Interviewer: What surface does this nanobody cover on the MI domain of Arabidopsis MA3 domain-containing translation regulatory factor 3?

The target is: EVKKKIADILNEYVETGETYEACRCVRELGVSFFHHEVVKRALVTALENHAAEAPVLKLLNEAASENLISSSQMVKGFSRLRESLDDLALDIPSARTKFGLIVPKAVSGGWLDASFGYPSGE

The starting binder is: QLQLVESGGGLVQAGGSMRLSCAASGSISGYIMGWHRQAPGKQRELVAAIVGSEIYYDDSVKGRFTISRDNTKNTVYLQMNSLKVEDTAVYYCARENVTSREFLYYWGQGTQVTVSS

Predicted structure:
Amino acid sequence: EVKKKIADILNEYVETGETYEACRCVRELGVSFFHHEVVKRALVTALENHAAEAPVLKLLNEAASENLISSSQMVKGFSRLRESLDDLALDIPSARTKFGLIVPKAVSGGWLDASFGYPSGE
Amino acid sequence: QLQLVESGGGLVQAGGSMRLSCAASGSISGYIMGWHRQAPGKQRELVAAIVGSEIYYDDSVKGRFTISRDNTKNTVYLQMNSLKVEDTAVYYCARENVTSREFLYYWGQGTQVTVSS
Repeated sequence: EVKKKIADILNEYVETGETYEACRCVRELGVSFFHHEVVKRALVTALENHAAEAPVLKLLNEAASENLISSSQMVKGFSRLRESLDDLALDIPSARTKFGLIVPKAVSGGWLDASFGYPSGE
Repeated sequence: QLQLVESGGGLVQAGGSMRLSCAASGSISGYIMGWHRQAPGKQRELVAAIVGSEIYYDDSVKGRFTISRDNTKNTVYLQMNSLKVEDTAVYYCARENVTSREFLYYWGQGTQVTVSS
């Protein structure tokens, strides 16, 4: 049911482009420990729909700048999506390539921790 | 163990040009290859990336830098034109390894590019 609410928020956001409203809706979910699902589903949307990539990255950047979605939840969301890449690639042939290009954009943008590509202990 | 070796860096006057090369000890075909740079006191940032026919450039270098590769030589290039003092950095070549279990970069040792006014 929280996952359905997240899907509804993201679908509305992609349609309207209203970043402030989307962030407000995510804040009202009240389940910060589950924000990584927002991150993962947003990224899947970007992989499925090229036109949605820029809006999705803008949303995630804004959520980070507002301290709405924590750095640890961003990393967790990216990790969850990475774990799904084999399955996603069955329906989205470019999934690995698109994900691989999104990661350094997010790091350069300051909202994904640089350690994502270098697991702890390296 | 994949090894990446950058070359071609050095000192150049502003407005000048320089070409960096990155020789890989293994295949680069099918992988995302990128050039990143790190200026003193700043975080490493992506400059350009290439995979298949797709190419990405950071806005700060668009129109001035060109990434290319030669899969038969396992080599990636970065042609840098109209260089600015702000381009001064250590430039690193990277190959991304993206699987369901990990996302890792294989990095070279880097090559220093210094742009003087």

Designer: It covers a largely helical face around target Gly100, plus a loop carrying Tyr118. Numbering is sequential along each chain, not by antibody convention. All structures and binding effects here are computed, not measured.

Interviewer: Does mutating binder Leu104 to Arg undermine the starting design?

Designer: No, predicted binding keeps pace. This CDR3 residue trades glancing contact with target Gly117 and Tyr118 for packing against Ser120. The start remains the running best.

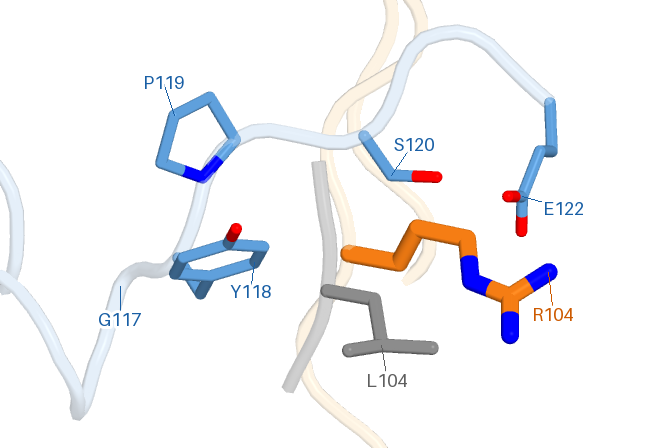
Leu104 to Arg near target Tyr118 and Ser120, with the old side chain gray, the new orange and the target blue. The close-ups each come from a single predicted structure, whose polar contacts are dashed; only those that persist from model to model count as bonds in the text.

Interviewer: Explain what Ile32 to Leu, Val51 to Lys and Glu96 to Gln do.

Designer: They greatly enhance predicted binding, and all carry forward. In CDR1, Leu32 keeps target Gly100 and Leu101 but leaves Thr97, which CDR2's Lys51 only grazes. In CDR3, Gln96 adds a hydrogen bond to the target's Gly100 backbone, which charged glutamate cannot donate. That may help, but no mutation is isolated.

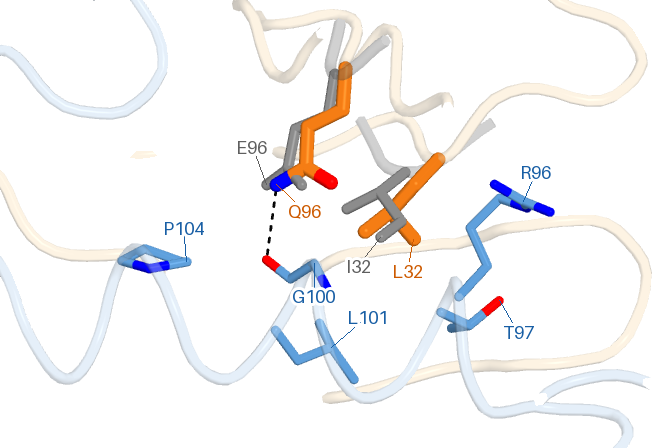
Ile32 to Leu and Glu96 to Gln, with target Thr97, Gly100 and Leu101.

Interviewer: Would Asn97 to Val with Phe103 to Leu, both in CDR3, compromise the hold?

Designer: Unlikely; the predicted hold is similar, so neither is kept. Binder position 97 makes no lasting contact either way. Leu103 retains target Val103, Phe116 and Gly117 but loses Phe99 and Gly100.

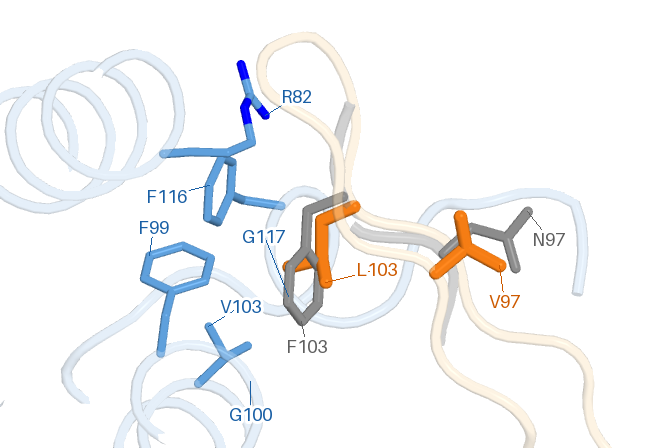
Asn97 to Val and Phe103 to Leu, with target Phe99 and Val103.

Interviewer: Briefly, what is the expected effect of Phe103 to Leu alone?

Designer: It is expected to diminish binding. Target Phe99 and Gly100 are lost again, suggesting leucine fills this hydrophobic patch less fully than the ring.

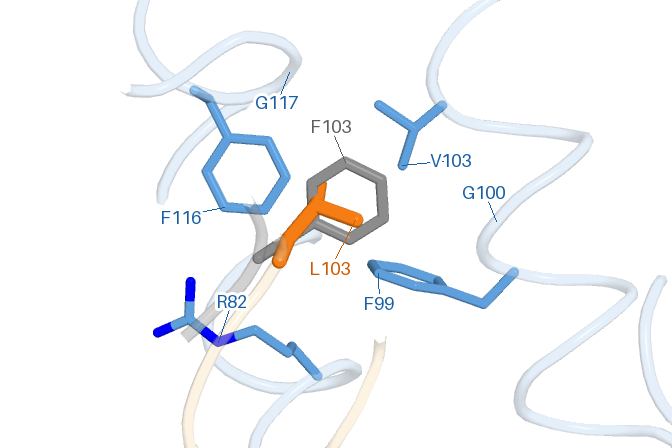
Phe103 to Leu, with target Phe99, Gly100 and Phe116.

Interviewer: Do Leu32 to Ile and Tyr105 to Ile undermine the running best?

Designer: Yes, predicted binding weakens. Ile32 meets target Thr97 instead of Gly100 and Leu101. In CDR3, Ile105 rests against target Tyr118, where tyrosine brushed a wider area. Either could be responsible.

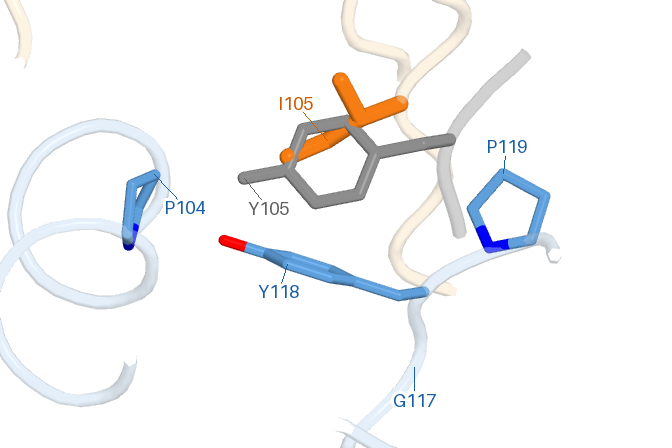
Tyr105 to Ile, with target Pro104 and Tyr118.

Interviewer: Explain what Leu32 to Val does.

Designer: It severely impairs predicted binding, and no reliable placement emerges. The shorter valine may fail to reach target Gly100 and Leu101, though no contacts confirm that.

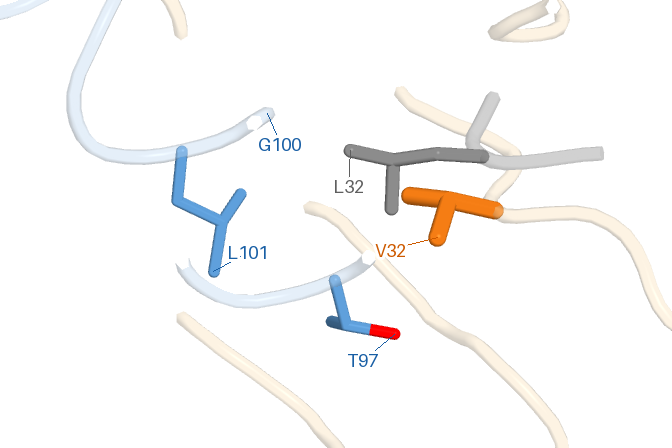
Leu32 to Val, with target Thr97, Gly100 and Leu101.

Interviewer: Would Phe103 to Leu with Leu104 to Arg loosen the hold?

Designer: Probably not; the modelled hold is about the same, and the running best stands. Leu103 touches less of the target, while Arg104 swaps packing on target Tyr118 for a salt bridge with Glu122, possibly compensating.

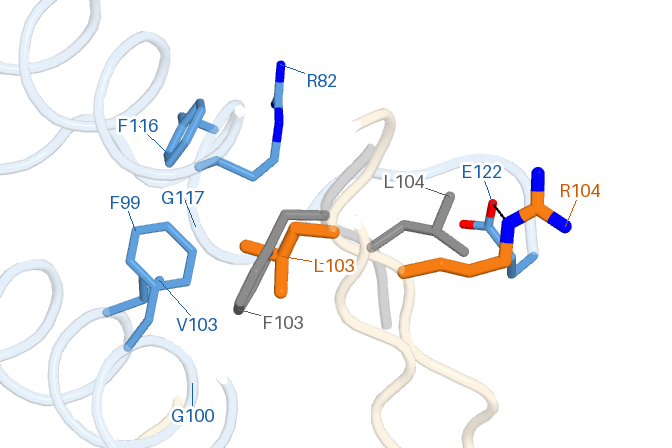
Phe103 to Leu and Leu104 to Arg, with target Val103 and Glu122.

Interviewer: In short, what should Ser100 to Tyr do?

Designer: Little change is expected, so serine stays. Either CDR3 residue lies against target Glu83 and makes a backbone hydrogen bond to Arg82, which needs no particular side chain.

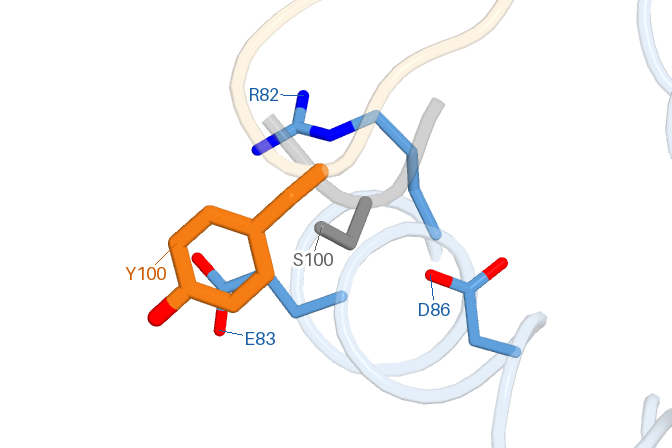
Ser100 to Tyr, with target Arg82, Glu83 and Asp86.

Interviewer: Do Arg101 to Asp, Glu102 to Gln and Phe103 to Leu undermine the running best?

Designer: Yes, predicted binding falls sharply. In CDR3, Asp101 gains a backbone hydrogen bond to target Arg82, which Gln102 still only skims. Leu103 keeps just target Val103 and Gly117. The contacts don't explain so large a drop.

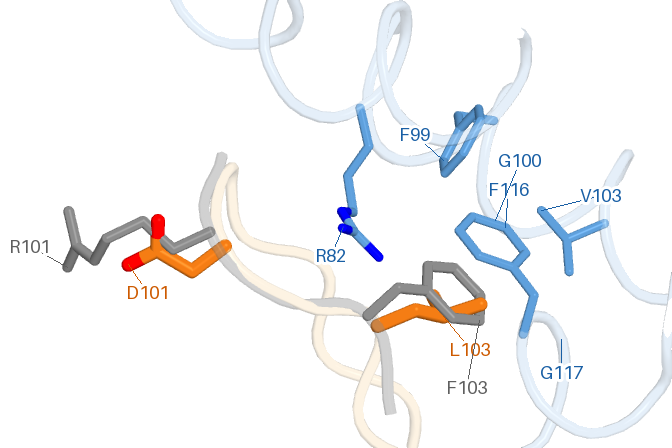
Arg101 to Asp and Phe103 to Leu, with target Arg82 and Val103.

Interviewer: Explain what Glu54 to Leu, Val98 to Glu and Phe103 to Trp do.

Designer: They greatly impair predicted binding, leaving no trustworthy arrangement. Leucine cannot reproduce the hydrogen bond from CDR2's Glu54 to target Thr97. Glutamate puts a charge where CDR3's Val98 met target Arg96, and tryptophan may crowd the hydrophobic patch. Their effects can't be separated.

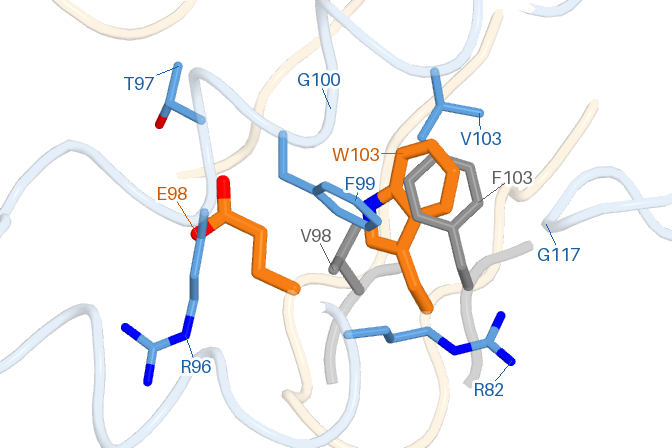
Val98 to Glu and Phe103 to Trp, with target Arg96 and Phe99.

Interviewer: Would Ser53 to Gly, Phe103 to Leu and Leu104 to Arg compromise the hold?

Designer: Yes, the predicted hold is far weaker. Leu103 retains only target Val103, while Arg104 pairs with target Glu122. Those two were tolerated together, which implicates Gly53 in this combination. That binder position has no steady contact either way, so perhaps glycine makes CDR2 too flexible.

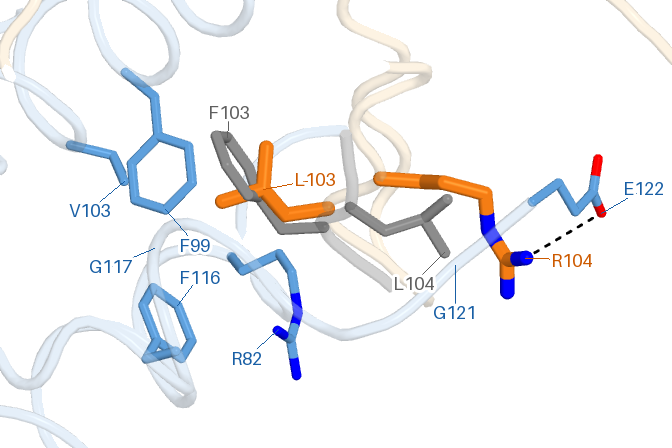
Phe103 to Leu and Leu104 to Arg, with target Val103, Phe116 and Glu122.

Interviewer: What is the expected effect of Leu104 to Arg with Tyr105 to Phe?

Designer: They are expected to enhance binding, and both join the running best. Arg104 moves from target Tyr118 to Pro119. Where tyrosine made only light contact, Phe105 settles against target Val103 and Pro104 and forms a backbone-to-backbone hydrogen bond with Gly117. Losing the hydroxyl may suit this nonpolar surface, though that mutation isn't isolated.

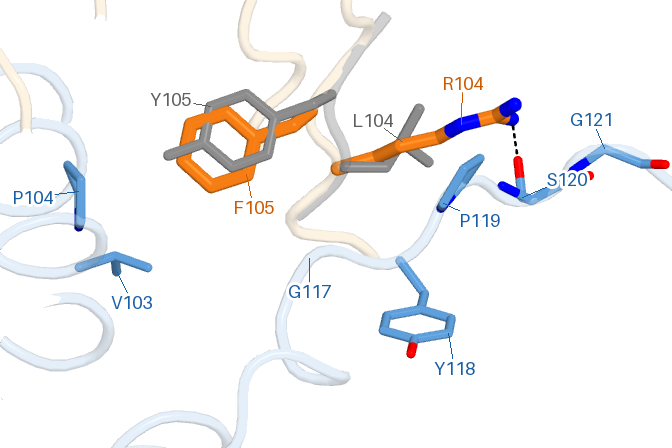
Leu104 to Arg and Tyr105 to Phe, with target Pro104, Gly117 and Pro119.

Interviewer: Do Thr99 to Glu and Phe105 to Val undermine that?

Designer: Yes, computed binding weakens. The binder shifts, and although CDR3's Glu99 gains a salt bridge to target Arg96, Val105 merely grazes target Pro104 and Tyr118 and loses the Gly117 bond. Removing the ring may outweigh the new charge pair.

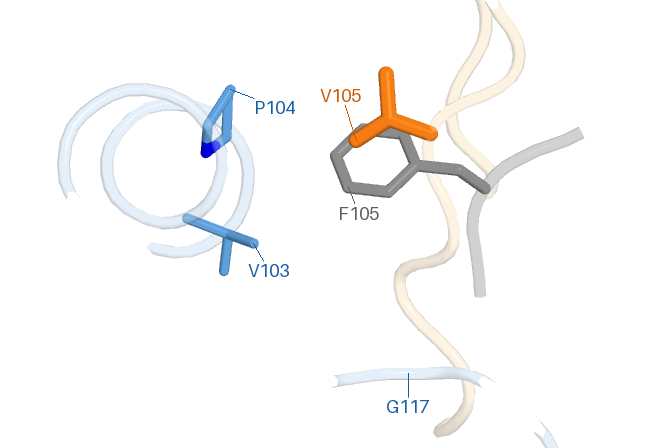
Phe105 to Val, with target Val103, Pro104 and Gly117.

Interviewer: Explain what Leu32 to Tyr and Ser100 to Asp do.

Designer: They badly impair predicted binding, and the binder's placement becomes uncertain. Tyrosine may be too bulky against target Gly100 and Leu101, or aspartate may be repelled by target Glu83 and Asp86.

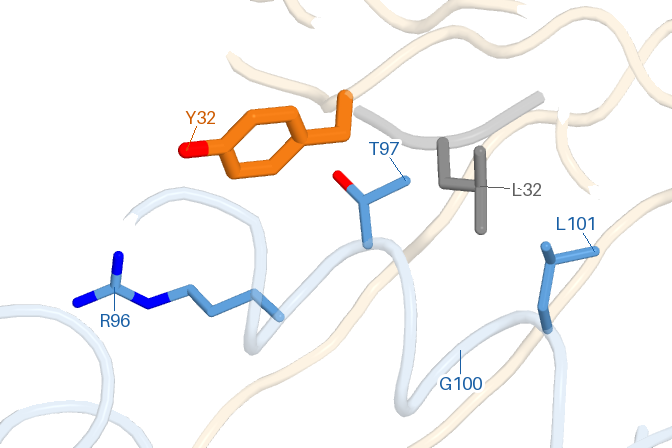
Leu32 to Tyr, with target Thr97, Gly100 and Leu101.

Interviewer: Would Gln96 to Leu compromise the hold?

Designer: Unlikely; the predicted hold tightens, and the mutation is kept. Leu96 gives up the hydrogen bond but still covers target Gly100, where the lack of a side chain may let a nonpolar group sit close. Framework His36 and Arg44 gain contact with target Tyr118 while binder Phe105 leaves target Val103 and Pro104, so the benefit may involve wider resettling.

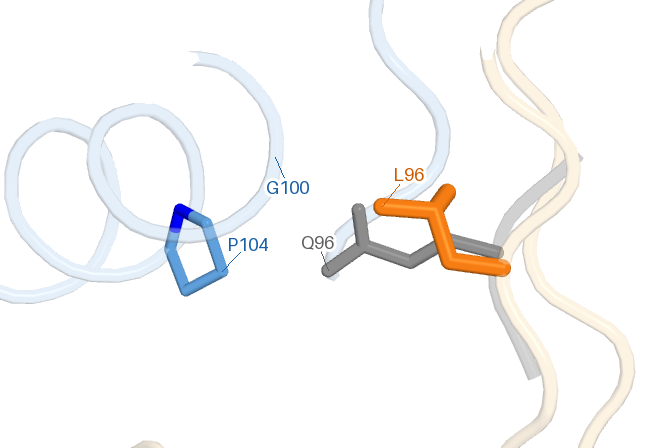
Gln96 to Leu, with target Gly100 and Pro104.

Interviewer: Which design is best overall?

Designer: The one carrying Leu32, Lys51, Leu96, Arg104 and Phe105. Its interface is confidently modelled, and it is predicted to bind far better than the start.

Its sequence is: QLQLVESGGGLVQAGGSMRLSCAASGSISGYLMGWHRQAPGKQRELVAAIKGSEIYYDDSVKGRFTISRDNTKNTVYLQMNSLKVEDTAVYYCARLNVTSREFRFYWGQGTQVTVSS

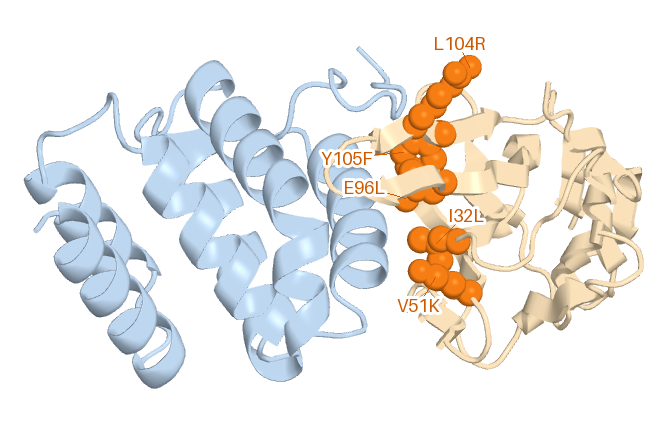
The final complex, with the target pale blue, the binder pale orange and side chains that differ from the start as orange spheres.

Interviewer: What does this target want from a binder?

Designer: The predictions favor well-sized nonpolar side chains around target Gly100: leucine at binder positions 32 and 96, and phenylalanine at 103, reaching target Phe99, Val103 and Phe116. Binder Phe105 and framework residues, including His36, Arg44 and Trp107, gather around target Tyr118. Binder Ser100 hydrogen-bonds near target Asp86, though tyrosine is tolerated there in an earlier design.

They disfavor shrinking binder Leu32 to valine or, on its own, Phe103 to leucine. Combinations that remove the binder's ring at 105, enlarge 32 or 103, or put glycine at 53 also fare poorly, and a new salt bridge is no guarantee of better predicted binding.